# Reading a nanobody interface, mutation by mutation

The target is a DUF4258 domain-containing protein from the Parcubacteria group. Its modelled binding site spans several strands, the end of a helix and neighbouring loops.

Target sequence: MKNFRKAKEFFWTNHAQRKMRFYRLSESRVKRVLHTPKRVEQGIAPDTAAMMQRAGTLKHPYEIWVMVQDTDKHRKIISAWRYPGTTKPGEPLPEEILREVELSIKQ

Starting nanobody (VHH) sequence: QLQLVESGGGLVQAGGSLRLSCTASGSIYLMGWFRQGPGKEREFVAVIIWRRIFNYYVDSVKGRFTISRDNAKNTLYLQMNSLKSEDTAVYYCAAQTRGSEDWEYWGKGTRVTVSS

Structure prediction before any mutation:
């Protein structure tokens, strides 16, 4: 019998769920990004990260991004999106994505 | 082109501590640690953006592990406290430059074994 601590439960914000439906991203696909990110950038708020994996083909690449914040009880998925093409390390996150997240976290 | 050399692995009792080091031979944008336990996929542990005050950790190590850097020595550290048997793995240092498309540069790994 295995004896190890279970990971925190995921909390999927309403905004993230809407973006996942729009971009056709499954929970499993999002979890894979977090498990083996190809790149990690600073997220929009304290203790948040934006994590990415490359997708598509060599001729038509795109990126799958997940913005995550860990709280005491949950791993909170606050957004997810597909970015057409490729980004460079340190490139700012898209302004429209950041604006949408900011609006979603305001009550 | 960029070379990474890890050190600091070993055998330690549960509850003990180890400090891993990774020295890089060139310019870094993003540097971090991955680990691969027996029979498991390689997993993300912790990351630092080299020129910013930004760290991020996998949930299972948060509060126990501390990632840090020494700019003068171009060296990344992982201070591992309160070690548990589930932390047993080969730990890999990995890095990206601003020209990288992925975790392009990897060390050979350093083994950490936590005994109960």
């Amino acid at each position: 019998m295995k004896n190890f601590r279970k990971a925190k439960e995921f909390f999927w914000t309403n905004h993230a769920q809407r973006k996942m439906r729009f971009y056709r991203l499954s929970e499993s696909r999002v979890k894979r990004v977090l498990h083996t990110p190809k790149r990690v950038e600073q997220g929009i708020a304290p203790d948040t990260a934006a994590m990415m994996q490359r997708a598509g083909t060599l001729k038509h690449p795109y990126e799958i991004w997940v913005m995550v914040q860990d709280t005491d009880k949950h791993r909170k998925i606050i957004s997810a999106w597909r970015y057409p093409g490729t980004t460079k390390p340190g490139e700012p996150l898209p302004e429209e994505i950041l604006r949408e997240v900011e609006l979603s976290i305001k009550q | 082109q960029l070379q990474l050399v890890e050190s600091g692995g070993g055998l330690v009792q549960a509850g003990g501590s180890l400090r891993l080091s990774c020295t890089a031979s060139g310019s870094i944008y993003l540097m971090g640690w991955f680990r691969q336990g027996p029979g498991k996929e390689r997993e993300f542990v912790a990351v630092i953006i080299w020129r910013r005050i930004f760290n991020y950790y996998v949930d299972s190590v948060k509060g126990r592990f501390t990632i840090s850097r020494d700019n003068a020595k171009n060296t990344l550290y992982l201070q591992m406290n309160s070690l548990k048997s589930e932390d047993t793995a080969v730990y890999y240092c990995a890095a990206q430059t601003r020209g990288s498309e992925d975790w392009e540069y990897w060390g050979k790994g350093t083994r950490v074994t936590v005994s109960s």

Residues are numbered sequentially along each chain, without an antibody numbering scheme. Every structure and binding effect here is a computed prediction, not a measurement. Each round mutates the parent sequence, meaning the best design so far, and all mutations are in the binder.

## Round 1

Do R52N, Y56I and E101M together hurt the nanobody's binding?

Result: Yes, predicted binding is far worse, and the starting design remains the parent. Binder Y56, just past CDR2, lies against target A49, M51, V68 and D70 and hydrogen-bonds to D70. Binder R52 only grazes target Q42, while E101 in CDR3 makes a backbone hydrogen bond to target R54. The variant cannot be placed reliably. Losing the tyrosine's ring and hydroxyl is a plausible cause, though no mutation is tested alone.

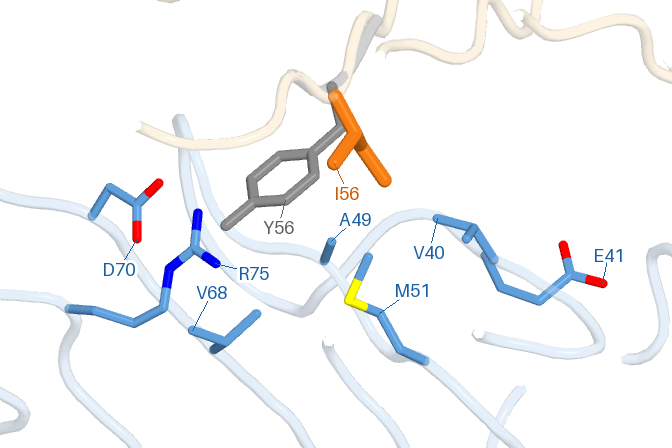
Y56I laid onto the parent's pose near target A49, M51, V68 and D70, with the old side chain gray, the new one orange and target residues blue. Throughout, dashed lines are the polar contacts of just the one model drawn; some don't hold up in repeat predictions, and the text doesn't count them.

## Round 2

Should the combination of I49N, E101G and W103F be avoided?

Result: No, it boosts predicted binding and becomes the parent sequence. In CDR3, W103 rests on target K38 and hydrogen-bonds to the backbone of P37 and K38; F103 pairs backbone to backbone with K38 and leans on V40. Binder N49 gives up the isoleucine's contact with target E41, and G101 loses the bond to target R54. Binder Q96 shifts its hydrogen bond from the target's K38 backbone to that of V40. The smaller ring may fit this strand better, but the gain belongs to the trio.

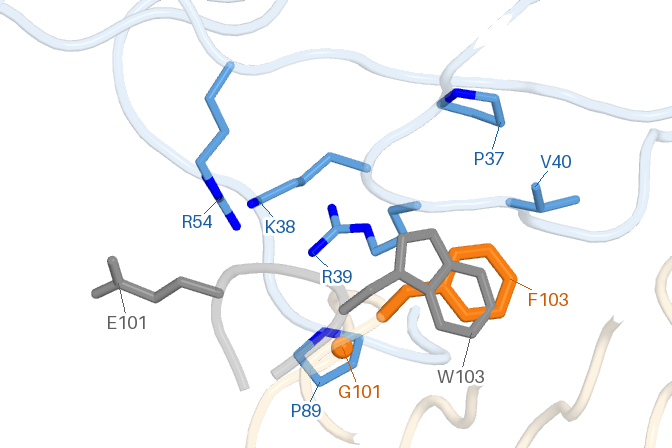
W103F and E101G beside target P37, K38, R39, V40, R54 and P89.

## Round 3

Is it true, as a colleague thinks, that the S100T variant binds more poorly than the parent sequence?

Result: Yes, it is predicted to bind worse and is dropped. Serine and threonine at this CDR3 position both just brush target P89, so the contacts do not explain the loss. Threonine's branching might constrain the loop.

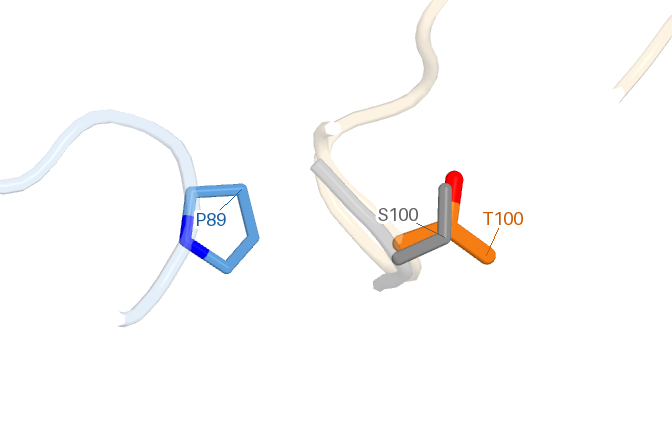
S100T next to target P89.

## Round 4

Does R98P hurt binding?

Result: Yes, modelled binding falls sharply, so R98 stays. Either side chain only skims target P89, but with proline, binder D102 loses its salt bridge to target R39, and binder D59 sits near the like-charged target D70. Proline restricts the backbone and may reshape CDR3.

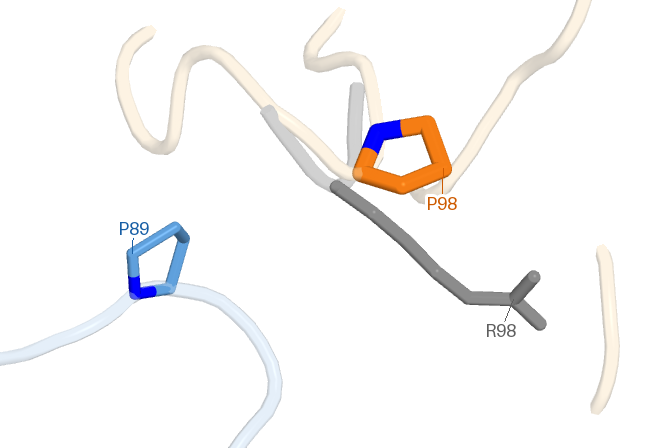
R98P next to target P89.

## Round 5

Should Y56K with Q96F be avoided?

Result: Yes, predicted binding drops steeply, and the parent stands. Binder Y56 covers the target's A49, M51 and V68 patch and now hydrogen-bonds to both D70 and R75. Binder Q96, early in CDR3, lies against target R39 and bonds to the V40 backbone. No dependable complex emerges for the variant. Lysine may be a poor cover for a nonpolar patch, and phenylalanine's side chain cannot make glutamine's hydrogen bond.

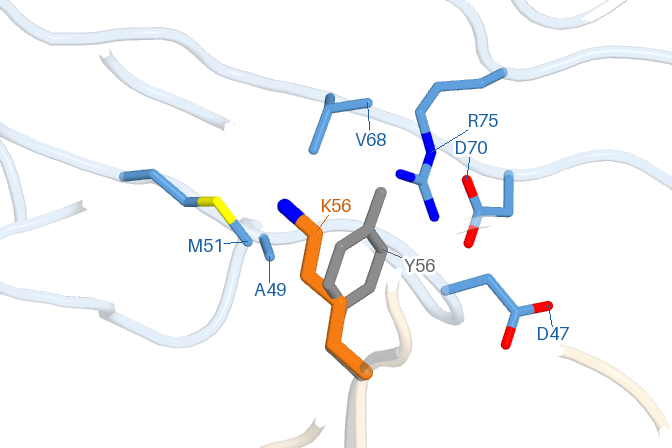
Y56K overlaid on the parent's pose, with target A49, M51, V68, D70 and R75.

## Round 6

A colleague expects Y56G with R98W to bind more poorly than the parent sequence. Do the predictions agree?

Result: Yes, by a wide margin, and neither mutation is kept. Glycine removes the whole side chain that binder Y56 lays across target A49, M51 and V68, while tryptophan adds bulk where binder R98 hardly reaches target P89. The variant has no trustworthy pose, so blaming the uncovered patch is only an inference.

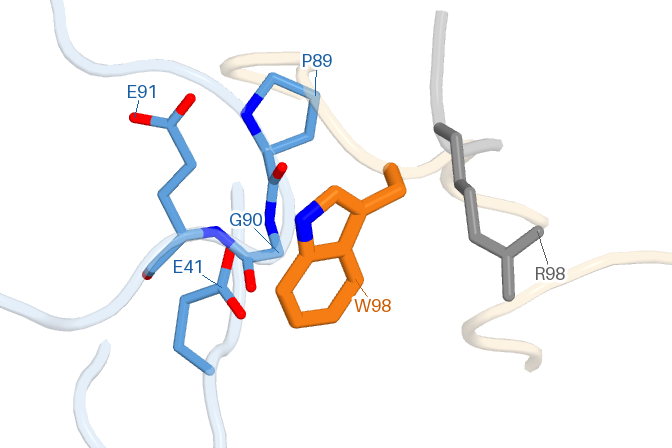
R98W overlaid on the parent's pose, near target E41, P89, G90 and E91.

## Round 7

Do Y56H and F103L hurt binding?

Result: Yes, computed binding is much weaker, and the parent is unchanged. The mutations replace the binder's rings over target M51 and V68 (Y56) and target V40 (F103), and the variant's placement becomes uncertain. Histidine is shorter and more polar than tyrosine, so it may fail to cover the patch while reaching target D70 and R75. The leucine could also contribute.

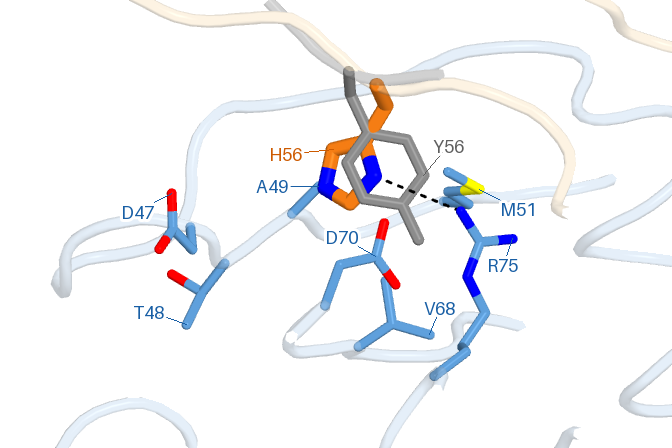
Y56H among target A49, M51, V68, D70 and R75.

## Round 8

Should F54I be avoided?

Result: Yes, predicted binding drops greatly, so F54 is retained. This binder residue, in the CDR2 region, sits against target V40, Q42 and A49. With isoleucine, no convincing bound arrangement is found. Because this is a single mutation, it suggests that hydrophobicity alone is insufficient here and that the ring's flat shape or reach matters.

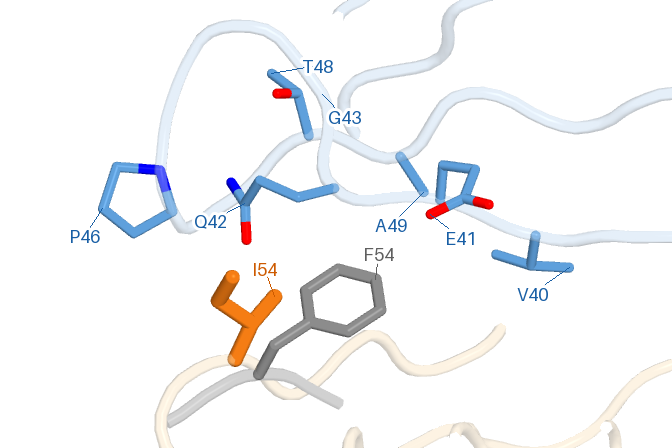
F54I facing target V40, E41, Q42 and A49.

## Round 9

Is a colleague right to suspect that R51K, F54W and Q96D together weaken binding?

Result: Yes, the variant is predicted to be far worse and is set aside. Binder R51 has no lasting target contact, whereas F54 and Q96 both engage target V40. The new contacts cannot be modelled reliably. Tryptophan may be too large for the phenylalanine's place, and aspartate lacks the amide that glutamine can use to donate a hydrogen bond.

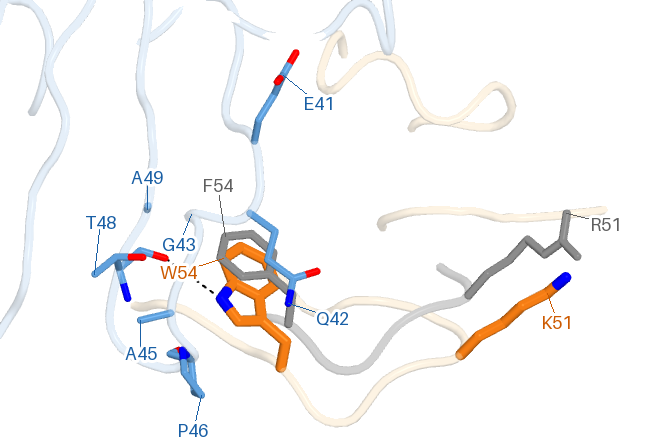
F54W and R51K, with target E41, Q42, G43 and A49.

## Round 10

Does F103W hurt binding?

Result: Yes, predicted binding suffers badly, and F103 stays. Phenylalanine touches target V40 and pairs with the K38 backbone, but restoring tryptophan leaves no credible pose. The starting design accommodates tryptophan, so its effect seems to depend on context, here the binder's N49 and G101.

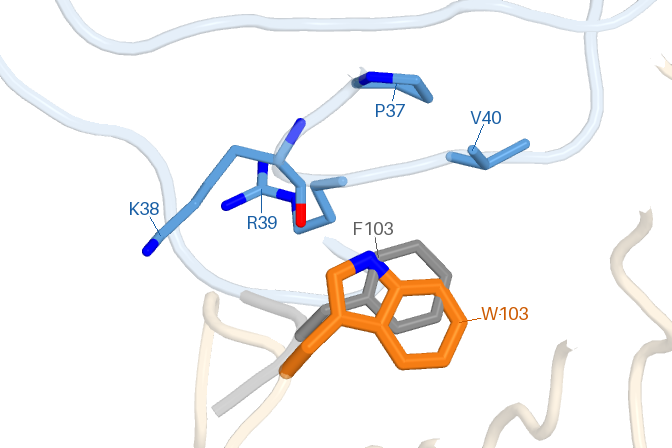
F103W alongside target P37, K38, R39 and V40.

## Round 11

Should I53L with Q96D be avoided?

Result: Yes, expected binding falls a long way, and the pair is discarded. Binder I53 in CDR2 only grazes target Q42, while Q96 contacts target R39 and V40. The variant finds no clear binding position. Both variants carrying Q96D fare badly, hinting that a carboxylate is unwelcome beside this stretch of target backbone, although neither isolates it.

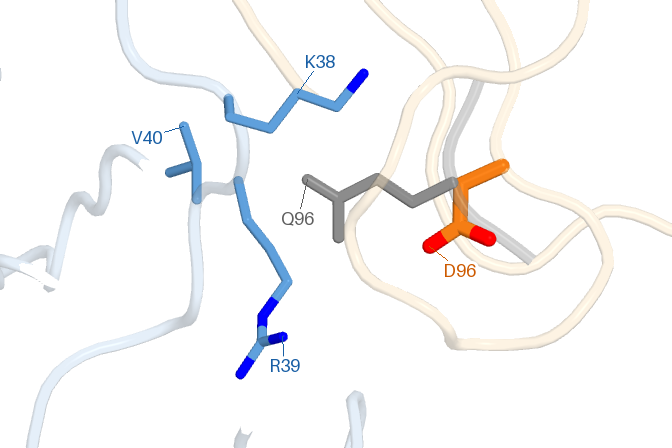
Q96D beside target K38, R39 and V40.

## Round 12

Is it true that the variant with Y56I and Q96M binds more poorly than the parent sequence?

Result: Yes, far more poorly in the prediction, so the parent holds. Both new side chains are nonpolar. They cannot reproduce the hydrogen bonds from binder Y56 to target D70 and R75, or from binder Q96 to the target V40 backbone. Altered shape could matter as much, and without a reliable pose the cause stays open.

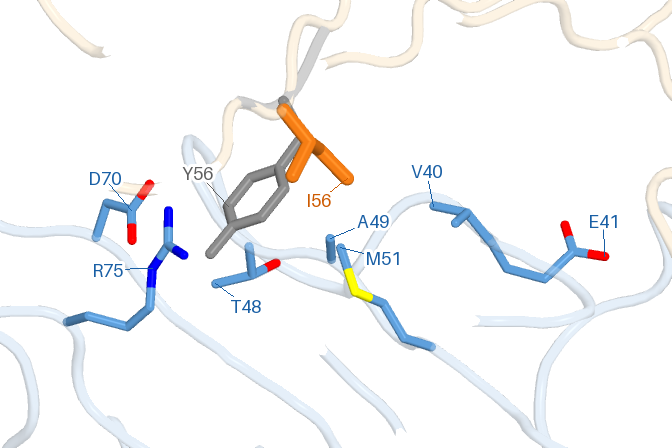
Y56I superposed on the parent's pose, near target A49, M51, D70 and R75.

## Round 13

Do F54R and S100G hurt binding?

Result: Yes, the predicted loss is large, and neither is carried forward. Arginine puts a flexible, charged chain where the binder's ring meets target V40, Q42 and A49, while glycine replaces a serine that scarcely meets target P89. The variant cannot be positioned with confidence. Given round 8, loss of the ring is the likelier cause.

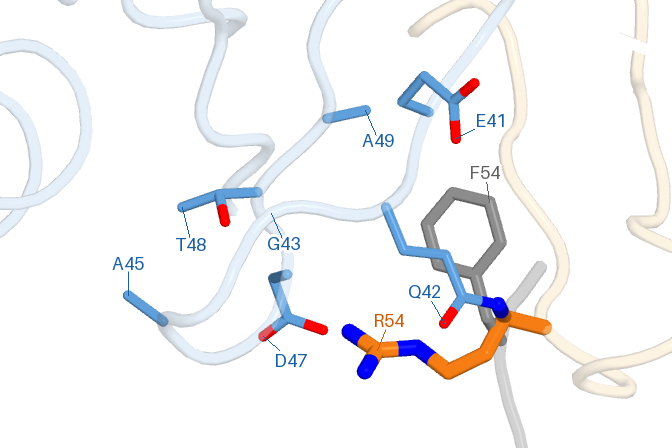
F54R near target E41, Q42, D47 and A49.

## Round 14

Should G99Q, G101Y and D102W together be avoided?

Result: Yes, predicted binding drops, and the parent is kept. Binder D102 lies against target K38 and forms salt bridges with target R39 and R54. The variant adopts a different pose, with W102 on target E41, E91 and P92, and Y101 on target I44 and L98. Binder position 99 makes no steady contact in either. The new aromatic contacts apparently do not repay the loss of the original arrangement and its charge pairing.

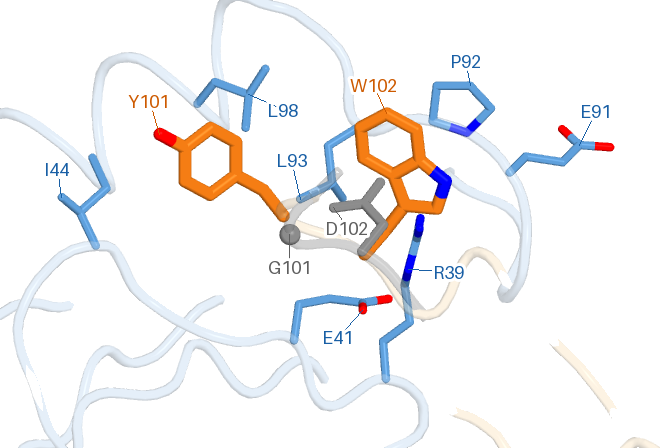
D102W and G101Y, with the parent laid onto the variant's pose, near target R39, E41, I44, E91, P92 and L98.

## Round 15

A colleague thinks Y29N weakens binding. Is that so?

Result: Yes, modelled binding is worse, so Y29 stays. This CDR1 tyrosine hydrogen-bonds to target E41 and rests on E41 and G90. Asparagine makes no lasting contact, probably because it is too short. Binder F54 also loses touch with target A49, and Q96 loses its bond to target V40, although binder I53 gains a backbone hydrogen bond to target Q42.

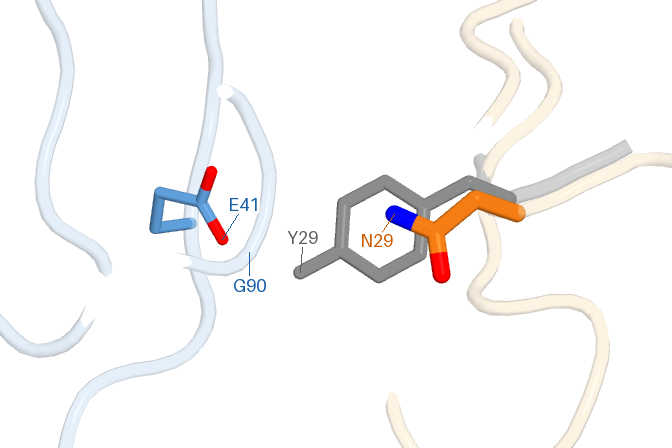
Y29N with target E41 and G90.

## Round 16

Do R52K and I53N hurt binding?

Result: No, they are predicted to help, and the variant becomes the parent sequence. Both CDR2 positions just brush target Q42 before and after, and binder D102 loses its salt bridge to target R39, so the contacts do not account for the gain. A polar residue at 53 may suit the interface rim, but the two mutations are not separated.

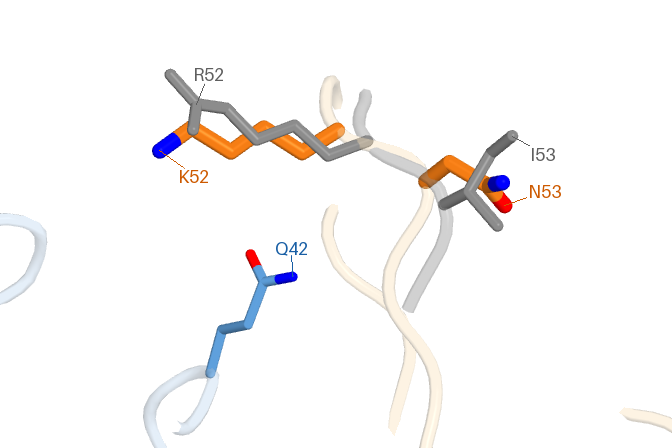
R52K and I53N beside target Q42.

## Round 17

Should the set F54L, Y56T and T97A be avoided?

Result: Yes, computed binding drops heavily, and the set is rejected. Binder F54 now spans target V40, E41, Q42 and A49, Y56 covers the adjoining patch, and T97 makes only glancing contact with target P89. The variant yields no reliable complex. Leucine and threonine probably cannot fill the space left by two rings.

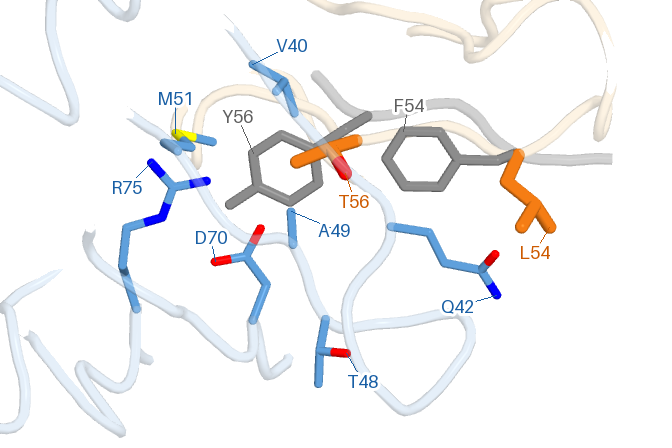
Y56T and F54L against target V40, Q42, A49, M51, D70 and R75.

## Round 18

Is it true, as a colleague suggests, that F54D, Y56Q and D102L give a poorer binder than the parent sequence?

Result: Yes, predicted binding is far poorer, and the parent stays. Polar side chains replace both binder rings around target A49, and leucine cannot keep the salt bridge from binder D102 to target R54. The variant's pose is unresolved, and any of these apparent mismatches could contribute.

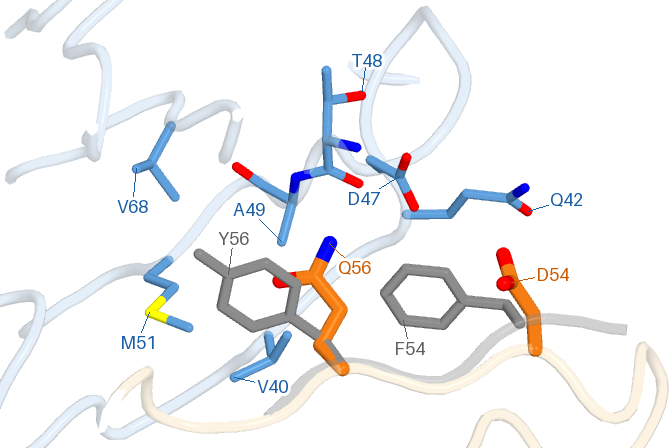
Y56Q and F54D laid onto the parent's pose, with target V40, Q42, A49, M51 and V68.

## Round 19

Does Q96A hurt binding?

Result: No, it improves predicted binding and is kept. Alanine gives up glutamine's contacts with target R39 and V40 and makes no steady ones itself, and binder F103 leaves target V40. However, binder Y29 gains a hydrogen bond to the target G90 backbone, and the backbone of binder S100 gains one to target R39. A small residue may let the loops settle more favorably, which would also fit the poor showing of variants with phenylalanine, methionine or aspartate here.

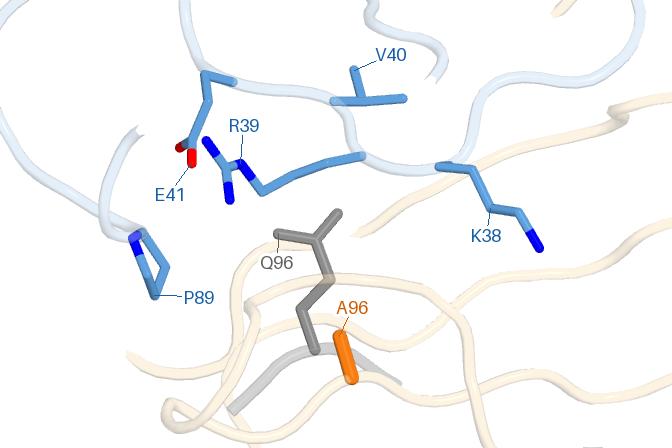
Q96A near target K38, R39, V40, E41 and P89.

## The final design and what this target wants

The best design comes from round 19 and is predicted to bind far better than the start, with a confidently modelled interface. It carries I49N, R52K, I53N, Q96A, E101G and W103F.

Final sequence: QLQLVESGGGLVQAGGSLRLSCTASGSIYLMGWFRQGPGKEREFVAVINWRKNFNYYVDSVKGRFTISRDNAKNTLYLQMNSLKSEDTAVYYCAAATRGSGDFEYWGKGTRVTVSS

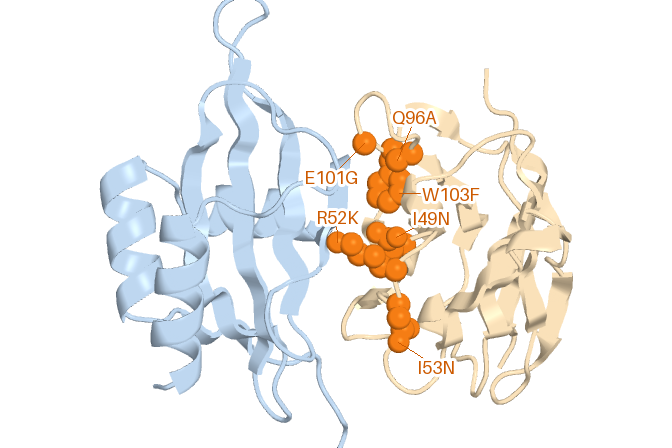
The whole final complex, with the target pale blue, the binder pale orange and side chains that differ from the start as orange spheres.

The predictions favor aromatic side chains of particular sizes. Binder F54 lies on target V40, E41 and Q42. Binder Y56 covers target A49 and V68 and hydrogen-bonds to D70, while binder Y29 reaches target E41, P89 and G90. At binder position 103, phenylalanine pairs with target K38 and is preferred to tryptophan once N49 and G101 are present. Single mutations support the choices at 29, 54 and 103. Y56 is never changed alone, but every variant lacking it fares far worse.

Around these rings, the final model pairs binder D102 with target R54, binder D59 with target K8, and binder K62 with target D70. The binder's framework adds nonpolar contacts, F44 on target P37 and M51 and V47 on target V40, though neither position is tested.

The predictions also favor a small alanine at binder position 96 and accept polar residues at 49, 52 and 53. They disfavor replacing the rings at 29, 54 and 56, placing proline at 98 or threonine at 100, and loading positions 99, 101 and 102 together with bulkier side chains.